# Side-chain replacements in a nanobody against a Toprim domain-containing protein

The target is a Toprim domain-containing protein from Nostocales.

Target sequence, possibly a single domain of the protein: MGYALGTKRTKGWFYFYLGGKPTDEIHSCVLCKSPIDALSCGALGIAANSGMPQTRMMFLAVDSPKSLPLDFLSKVRAITVACSHDDMGRSMAQAIKELLPHSNIVQPQALDWNAELLQYSRQEKVRLQEAEKKKNRGLER

Starting nanobody (VHH), numbered sequentially along the chain: QVQLVESGGGLVQAGGSLRLSCAASGSISSYYVMGWYRQAPGKQRELVAAILGGVTTFYADSVKGRFTLSRDNAKNTVYLQMNSLKPEDTAVYYCNVIKYGNYWGQGTQVTVSS

Predicted starting complex, target first:
Amino acid sequence: MGYALGTKRTKGWFYFYLGGKPTDEIHSCVLCKSPIDALSCGALGIAANSGMPQTRMMFLAVDSPKSLPLDFLSKVRAITVACSHDDMGRSMAQAIKELLPHSNIVQPQALDWNAELLQYSRQEKVRLQEAEKKKNRGLER
Amino acid sequence: QVQLVESGGGLVQAGGSLRLSCAASGSISSYYVMGWYRQAPGKQRELVAAILGGVTTFYADSVKGRFTLSRDNAKNTVYLQMNSLKPEDTAVYYCNVIKYGNYWGQGTQVTVSS
Repeated sequence: MGYALGTKRTKGWFYFYLGGKPTDEIHSCVLCKSPIDALSCGALGIAANSGMPQTRMMFLAVDSPKSLPLDFLSKVRAITVACSHDDMGRSMAQAIKELLPHSNIVQPQALDWNAELLQYSRQEKVRLQEAEKKKNRGLER
Repeated sequence: QVQLVESGGGLVQAGGSLRLSCAASGSISSYYVMGWYRQAPGKQRELVAAILGGVTTFYADSVKGRFTLSRDNAKNTVYLQMNSLKPEDTAVYYCNVIKYGNYWGQGTQVTVSS
């Protein structure tokens, strides 16, 4: 039941679910600044774990901490604040932490989570190409 | 280097249907994200629908139940079936895919008249 999730106070917030069964309680929520960051975090989770999470996860993008559905989020067991790697992202994450003290702040190595996904994908491409070259050299011996 | 070409836009009356296509110049079977955004005049670009990891499809609340996202890996094409169209759906629709980069199509206009 997503009644609290349908309450908007500002423009631009967006959410989706991954993992578990549709009827499961939402075990965790990842908070992002934008839909593309939320999608990127979801894609990273699928790629890194080689599959779907076993628990029901929500990915939520909001414009500001004022847009957060706090009544709903206070009941979620695990909240990750997936901030951008800049001063504004850190400031927004800290504001969210004050509103949701049980949350954890996670920062990407790259500028933002979309950039993190792109970096991961390029590293995977190189790794797969190197593995294929080693396999081919071994066969030719 | 992926090139994306959208097609299928046009003028349609409210209640009508359109099917948008996004043809990719390369394989789409391993993309992390494939989806559609739209932008109405004077508004910010918004996400409409996306497929994550090739397995999970989601939709913006404003289009749920009316739009269906699908893909055909053999044709390297992503589709957006748009039913029960409303004037509020009027926008330029952009295909987006994410793999080694963010790739965007040129956009296709959808106009829904009342």

All structures and outcomes here are predicted by computation, and none has been checked by experiment.

## 1. Position 52

The first candidate has isoleucine in place of Leu52 in the nanobody's CDR2, which is expected to hurt. Leucine lies against a nonpolar patch formed by the target's strand residues Phe16 and Leu18 and helical residues Leu39, Gly42 and Ile46. With isoleucine, no reliable binding pose emerges. The two side chains are equal in size, so branching nearer the backbone may fit less well in this setting. The starting design remains the baseline.

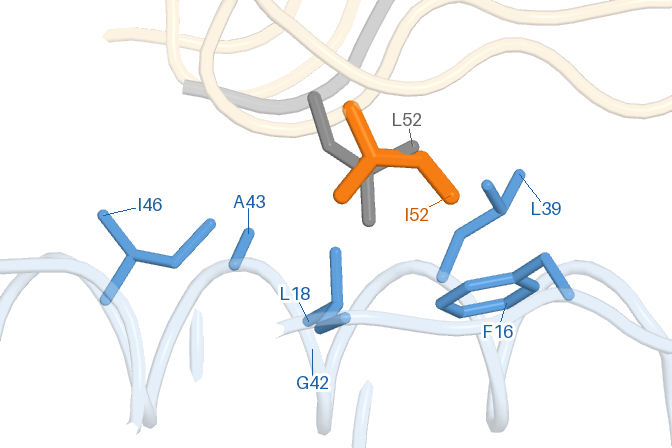
Isoleucine (new side chain, orange) in place of Leu52 (old, gray), with target residues in blue, including Phe16, Leu18, Leu39 and Ile46. In every panel, a dashed line is a polar contact in that particular model; the discussion ignores those that don't recur across predictions.

## 2. Position 33

Asparagine in place of Val33, in CDR1, is expected to hurt considerably. Valine rests on the target's Leu39, whereas the candidate cannot be placed on the target with confidence. A leucine side chain offers an amide no hydrogen-bonding partner, which probably makes asparagine costly to bury. Valine stays.

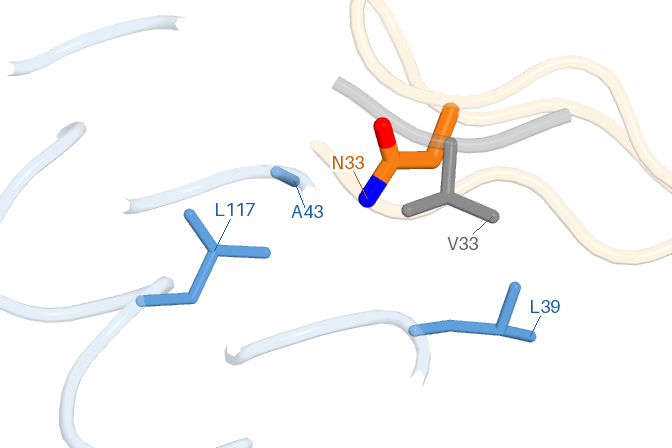
Asparagine in place of Val33, overlaid on the baseline pose near the target's Leu39, Ala43 and Leu117.

## 3. Position 100

With glutamine in place of Tyr100 in CDR3, the design is expected to suffer badly. Tyrosine packs against Ser121 and Lys125 on a target helix and makes a backbone hydrogen bond with Arg122. The candidate's pose is uncertain. A flexible amide plausibly cannot supply the broad, flat surface of the ring, and the baseline keeps tyrosine.

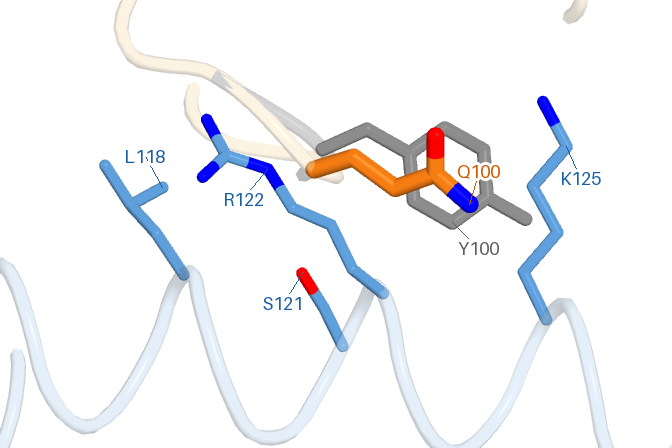
Glutamine in place of Tyr100, superimposed on the baseline pose beside the target's Ser121, Arg122 and Lys125.

## 4. Positions 32 and 100

This candidate carries arginine in place of both Tyr32 (CDR1) and Tyr100. The pair is expected to hurt severely. Tyr32 covers the target's Leu117, Tyr120 and Ser121, and Tyr100 sits farther along the same helix, but with the arginines no dependable pose is found. Arg100 would bring positive charge near the target's Arg122 and Lys125, a possible source of repulsion. The two effects cannot be separated, and neither replacement is kept.

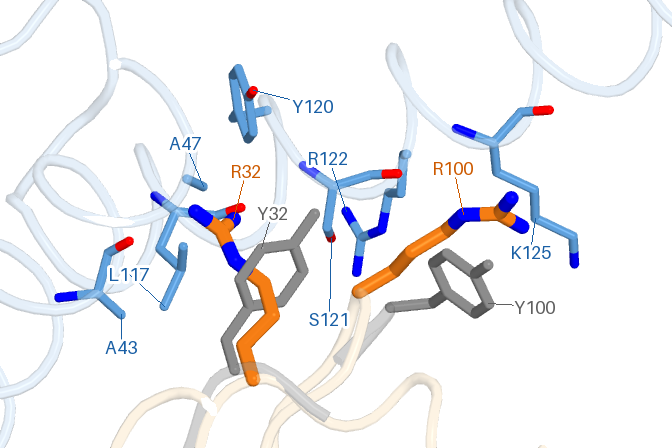
Arginine in place of Tyr32 and Tyr100, overlaid on the baseline pose near the target's Leu117, Tyr120, Ser121, Arg122 and Lys125.

## 5. Position 58

Alanine in place of Phe58, in CDR2, is expected to help greatly. Phenylalanine contacts the target's Phe14, Phe16 and Leu39. Alanine keeps the contacts with both aromatic rings but no longer reaches Leu39, and the nanobody's Leu52 loses the target's Leu18. These losses do not explain the gain. One possibility is that the bulky ring crowds the target's phenylalanines, while a methyl group lets the surfaces settle together. This candidate becomes the baseline.

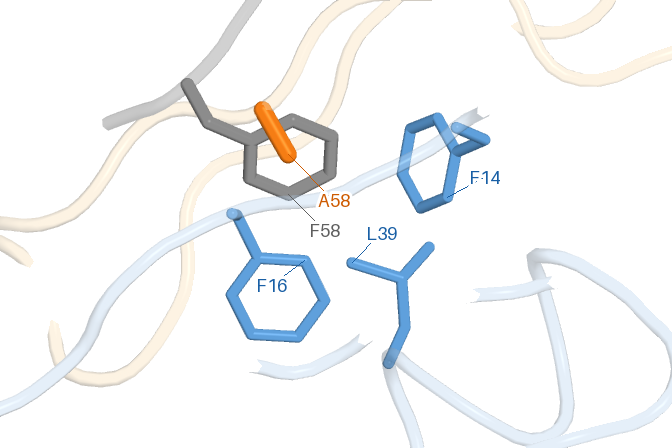
Alanine in place of Phe58, with the target's Phe14, Phe16 and Leu39.

## 6. Positions 52 and 59

Isoleucine in place of Leu52, now combined with leucine in place of Tyr59 in CDR2, is expected to make little difference. Ile52 retains leucine's contacts with the target's Phe16, Leu39 and Gly42 and adds Ala43. Either residue at position 59 only grazes the target's Phe14. The contrast with candidate 1 suggests that tolerance of isoleucine depends on its surroundings, which here include Ala58 and Leu59. The baseline is unchanged.

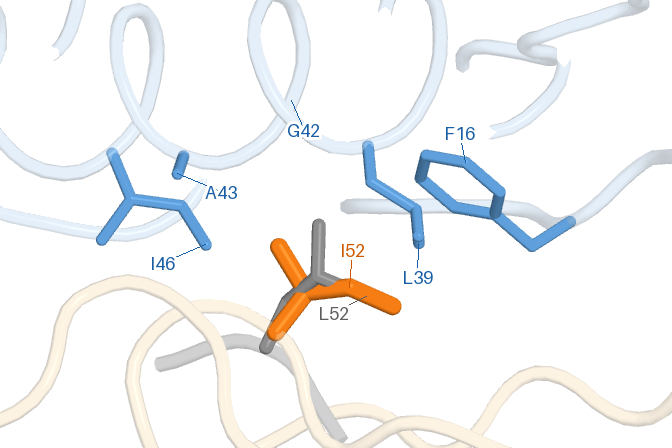
Isoleucine in place of Leu52, among the target's Phe16, Leu39, Gly42, Ala43 and Ile46.

## 7. Position 34

No appreciable effect is expected from valine in place of Met34 in CDR1. Neither side chain makes lasting contact with the target, which probably accounts for the tolerance. Elsewhere, the nanobody's Leu52 picks up the target's Leu18 and Ala43, and framework residue Asp61 forms a hydrogen bond to the backbone of the target's Trp13. These additions bring no clear advantage, and methionine is retained.

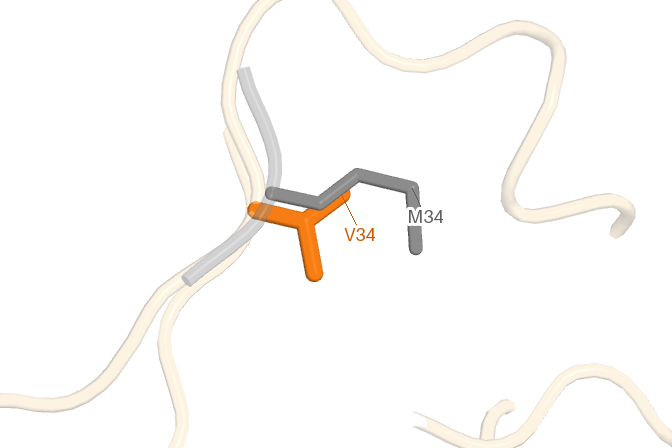
Valine in place of Met34, with no target residue near enough to be shown.

## 8. Position 58

Aspartate in place of Ala58 is expected to hurt a great deal. Alanine sits against the target's Phe14 and Phe16, while aspartate leaves the complex without a credible pose. A carboxylate pressed against these rings would give up water without gaining a countercharge. The site appears to need a side chain that is nonpolar as well as small, and alanine stays.

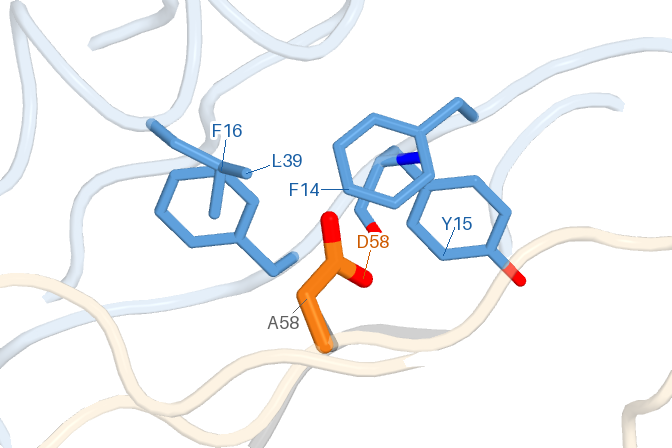
Aspartate in place of Ala58, laid over the baseline pose near the target's Phe14, Tyr15, Phe16 and Leu39.

## 9. Positions 52 and 100

Methionine in place of Leu52 and phenylalanine in place of Tyr100 are together expected to hurt substantially. Met52 still meets the target's Phe16 and Leu39 but loses Gly42. Phe100 reproduces tyrosine's packing on the target's Ser121 and Lys125 and the backbone hydrogen bond with Arg122. The contacts point tentatively to a poorer fit of the unbranched methionine, although loss of the tyrosine hydroxyl could also matter. Both replacements are dropped.

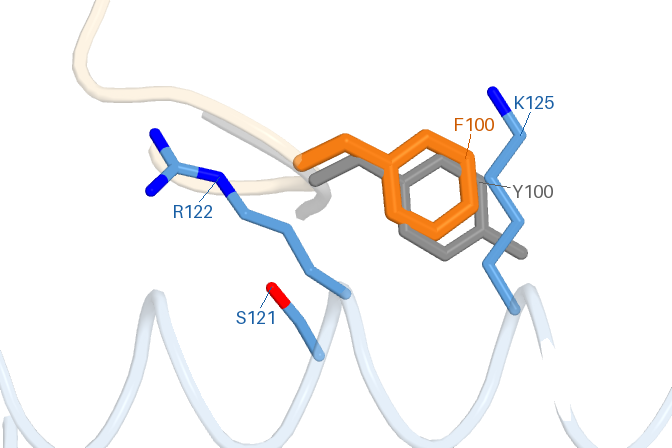
Phenylalanine in place of Tyr100, beside the target's Ser121, Arg122 and Lys125.

## 10. Position 33

Isoleucine in place of Val33 is expected to help. In the current baseline, valine only brushes the target's Leu39 and Ala43. Isoleucine packs against both and also reaches Leu117, so its extra carbon seems to fill a nonpolar gap between helices. The gain comes despite the loss of hydrogen bonds from the nanobody's Tyr100 and Asn102 to the target's Arg122 and Asn114, respectively. Ile33 joins the baseline.

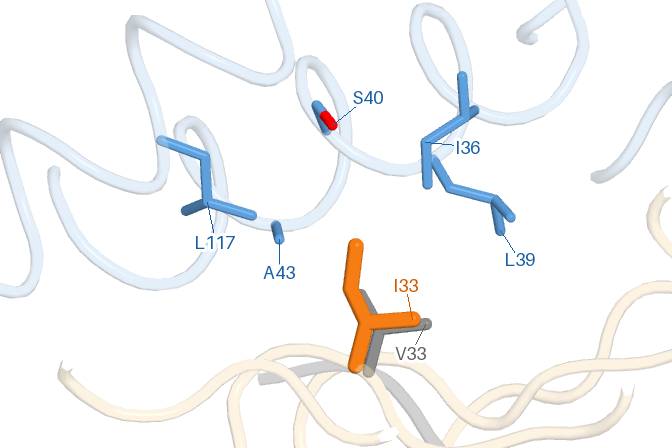
Isoleucine in place of Val33, with the target's Ile36, Leu39, Ala43 and Leu117.

## 11. Position 52

The next candidate has alanine in place of Leu52 and is expected to be hurt badly by it. Leucine spans the target's Phe16, Leu39, Gly42 and Ile46, and without it no convincing pose is obtained. Unlike position 58, this site seems to need bulk: a methyl group would leave much of the patch uncovered. Leucine is kept.

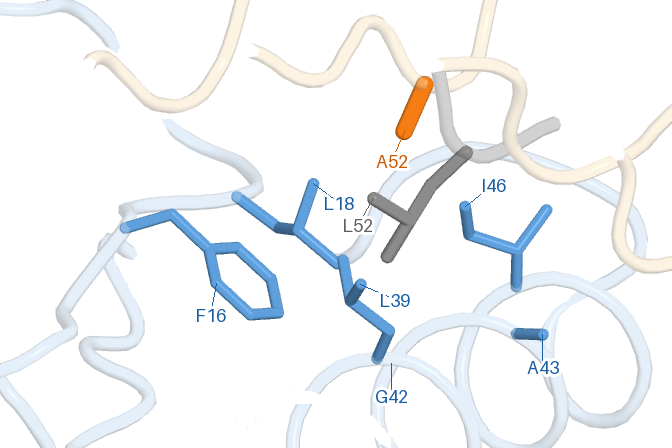
Alanine in place of Leu52, facing the target's Phe16, Leu18, Leu39, Gly42 and Ile46.

## 12. Positions 33 and 57

Serine in place of Ile33, with isoleucine in place of Thr57 in CDR2, is expected to hurt markedly. Ile33 packs against the target's Leu39, Ala43 and Leu117, whereas Thr57 has no persistent target contact. The candidate's pose is unresolved. The small, polar serine is the likelier cause, in line with the asparagine result, but an effect of Ile57 cannot be excluded. The baseline stands.

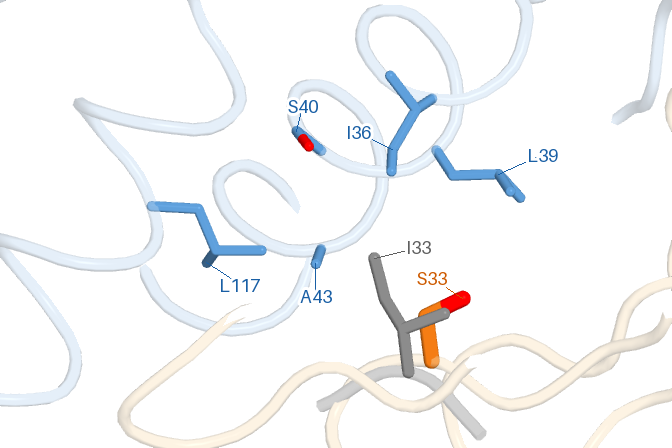
Serine in place of Ile33, near the target's Ile36, Leu39, Ala43 and Leu117.

## 13. Positions 33 and 52

Valine in place of Ile33 and proline in place of Leu52 are expected to hurt heavily. Val33 keeps the target's Leu39 but loses Ala43 and Leu117, while Pro52 keeps Phe16 and Leu39 but loses Gly42 and Ile46. The hydrogen bonds lost in candidate 10 return, among other shifts, without rescuing the design. Reverting to valine presumably surrenders the earlier gain, and proline may add to the damage by covering less surface and constraining the backbone. Neither is adopted.

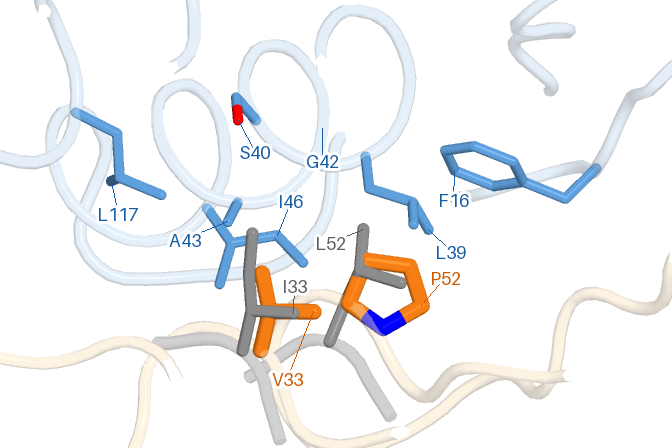
Proline in place of Leu52 and valine in place of Ile33, with the target's Phe16, Leu39, Gly42, Ala43, Ile46 and Leu117.

## 14. Positions 33 and 100

Glutamate in place of Ile33, paired with lysine in place of Tyr100, is expected to hurt sharply. The baseline residues pack on the target's Leu39, Ala43 and Leu117 and on its Ser121 and Lys125, respectively; the candidate yields no trustworthy pose. Glutamate would put a charge in a nonpolar recess, and lysine would face the like charge of the target's Lys125. Either could be responsible, and both are discarded.

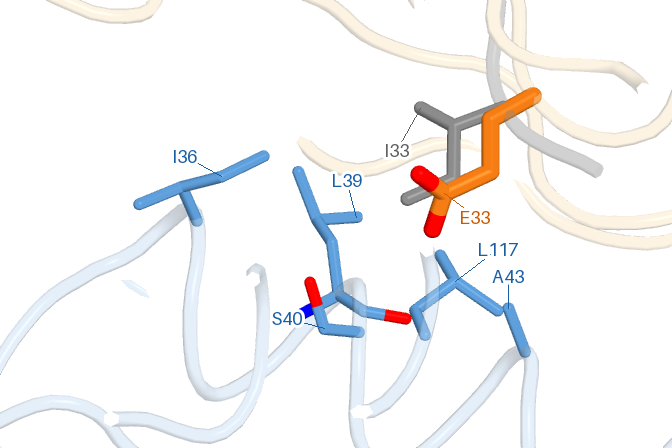
Glutamate in place of Ile33, superimposed on the baseline pose near the target's Leu39, Ala43 and Leu117.

## 15. Positions 56 and 102

Isoleucine in place of Thr56 (CDR2) and serine in place of Asn102 (CDR3) are jointly expected to help. Threonine contacts the target's Leu18, and isoleucine extends this to Phe16 and the loop residue Met52. Serine rests on the target's Leu118, as asparagine does. Meanwhile, the nanobody's Ile33 and Asp61 lose the target's Ala43 and Gly12, respectively. Wider nonpolar packing at position 56 is a plausible source of the gain, though neither replacement is tested alone. Both enter the baseline.

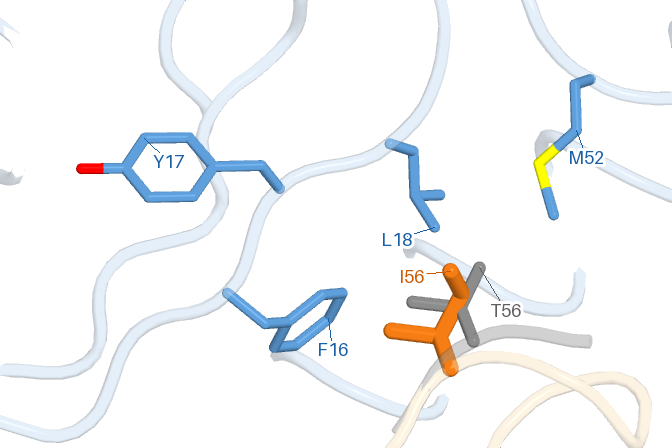
Isoleucine in place of Thr56, with the target's Phe16, Tyr17, Leu18 and Met52.

## 16. Positions 100 and 102

With asparagine in place of Tyr100 and leucine in place of Ser102, the design is expected to suffer considerably. Tyrosine's packing on the target's Ser121 and Lys125 and its backbone hydrogen bond with Ser121 give way to glancing contacts with Leu118 and Arg122. Leu102 has no steady contact, whereas serine meets the target's Leu118.

The nanobody also shifts: its Tyr32 leaves the target's Ala43, Leu117 and Tyr120, and its Tyr31 moves onto Leu117, Tyr120 and Ser121. This suggests that the original CDR3 pair helps hold the orientation, and that pair is retained.

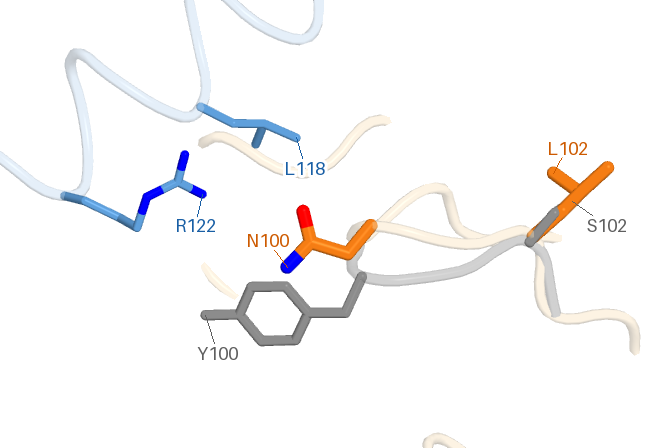
Asparagine in place of Tyr100 and leucine in place of Ser102, with the baseline nanobody laid onto the new pose near the target's Leu118 and Arg122.

## 17. Positions 32 and 55

Lysine in place of Tyr32, together with glutamate in place of Val55 in CDR2, is expected to help. Tyrosine packs on the target's Ala43, Leu117, Tyr120 and Ser121. Lysine keeps only Ser121 of these but forms a salt bridge with Glu124, and the nanobody's Ile33 loses Leu117. Glu55, like valine, scarcely reaches the target's Met52.

The charge pair may outweigh the lost packing, although a contribution from Glu55 is not excluded. Candidate 4 also has a positive residue at position 32, but its accompanying loss of Tyr100 could mask any benefit. Both replacements are carried forward.

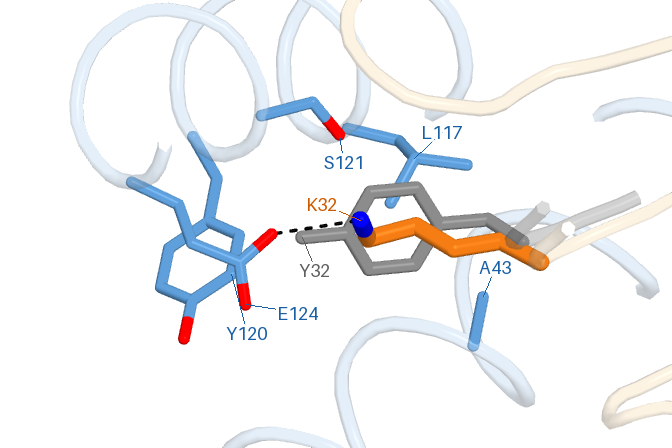
Lysine in place of Tyr32, with the target's Leu117, Tyr120, Ser121 and Glu124.

## The resulting design

Candidate 17 is the best design overall. It differs from the start by Lys32, Ile33, Glu55, Ile56, Ala58 and Ser102, which together are expected to help greatly, and its interface is modelled with confidence.

Final sequence: QVQLVESGGGLVQAGGSLRLSCAASGSISSYKIMGWYRQAPGKQRELVAAILGGEITAYADSVKGRFTLSRDNAKNTVYLQMNSLKPEDTAVYYCNVIKYGSYWGQGTQVTVSS

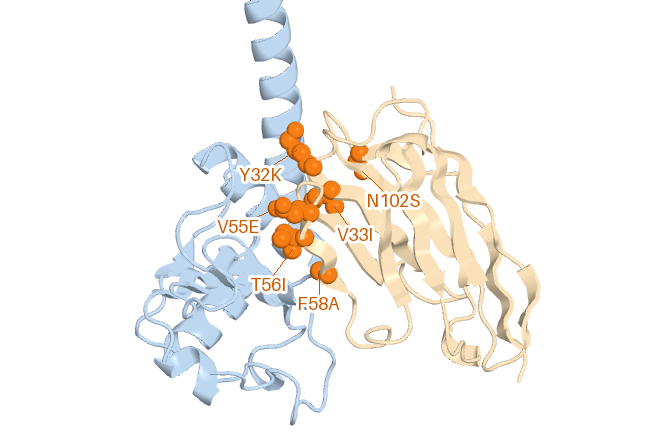
The final complex, with the target in pale blue, the nanobody in pale orange and the side chains that differ from the start as orange spheres.

## What the predictions favor against this target

The predictions favor closely fitted nonpolar side chains over the target's Phe14, Phe16, Leu18 and the helix bearing Leu39. On the nanobody, these are isoleucine at 33, leucine at 52 and alanine at 58, with support from a jointly tested isoleucine at 56. Framework residue Leu47 and CDR2 residue Ala50 also pack on the target's Leu39 but are never varied.

Along the target helix running through Leu117 to Lys125, the favored nanobody keeps Tyr100 against Lys125 and, on evidence from a paired replacement, places Lys32 within reach of Glu124. Its Ile98 and Ser102 rest on the target's Leu117 and Leu118, and its Lys99 makes a backbone hydrogen bond with Ser121.

The predictions argue against polar or charged residues at nanobody position 33, a bulky ring or negative charge at 58, and a shorter side chain at 52. Every candidate lacking Tyr100 fares much worse, although only glutamine is tested alone. Positions 34 and 59, with little or no target contact, appear tolerant of the replacements tried. Overall, matching size and polarity to each site appears to matter more than simply adding contacts.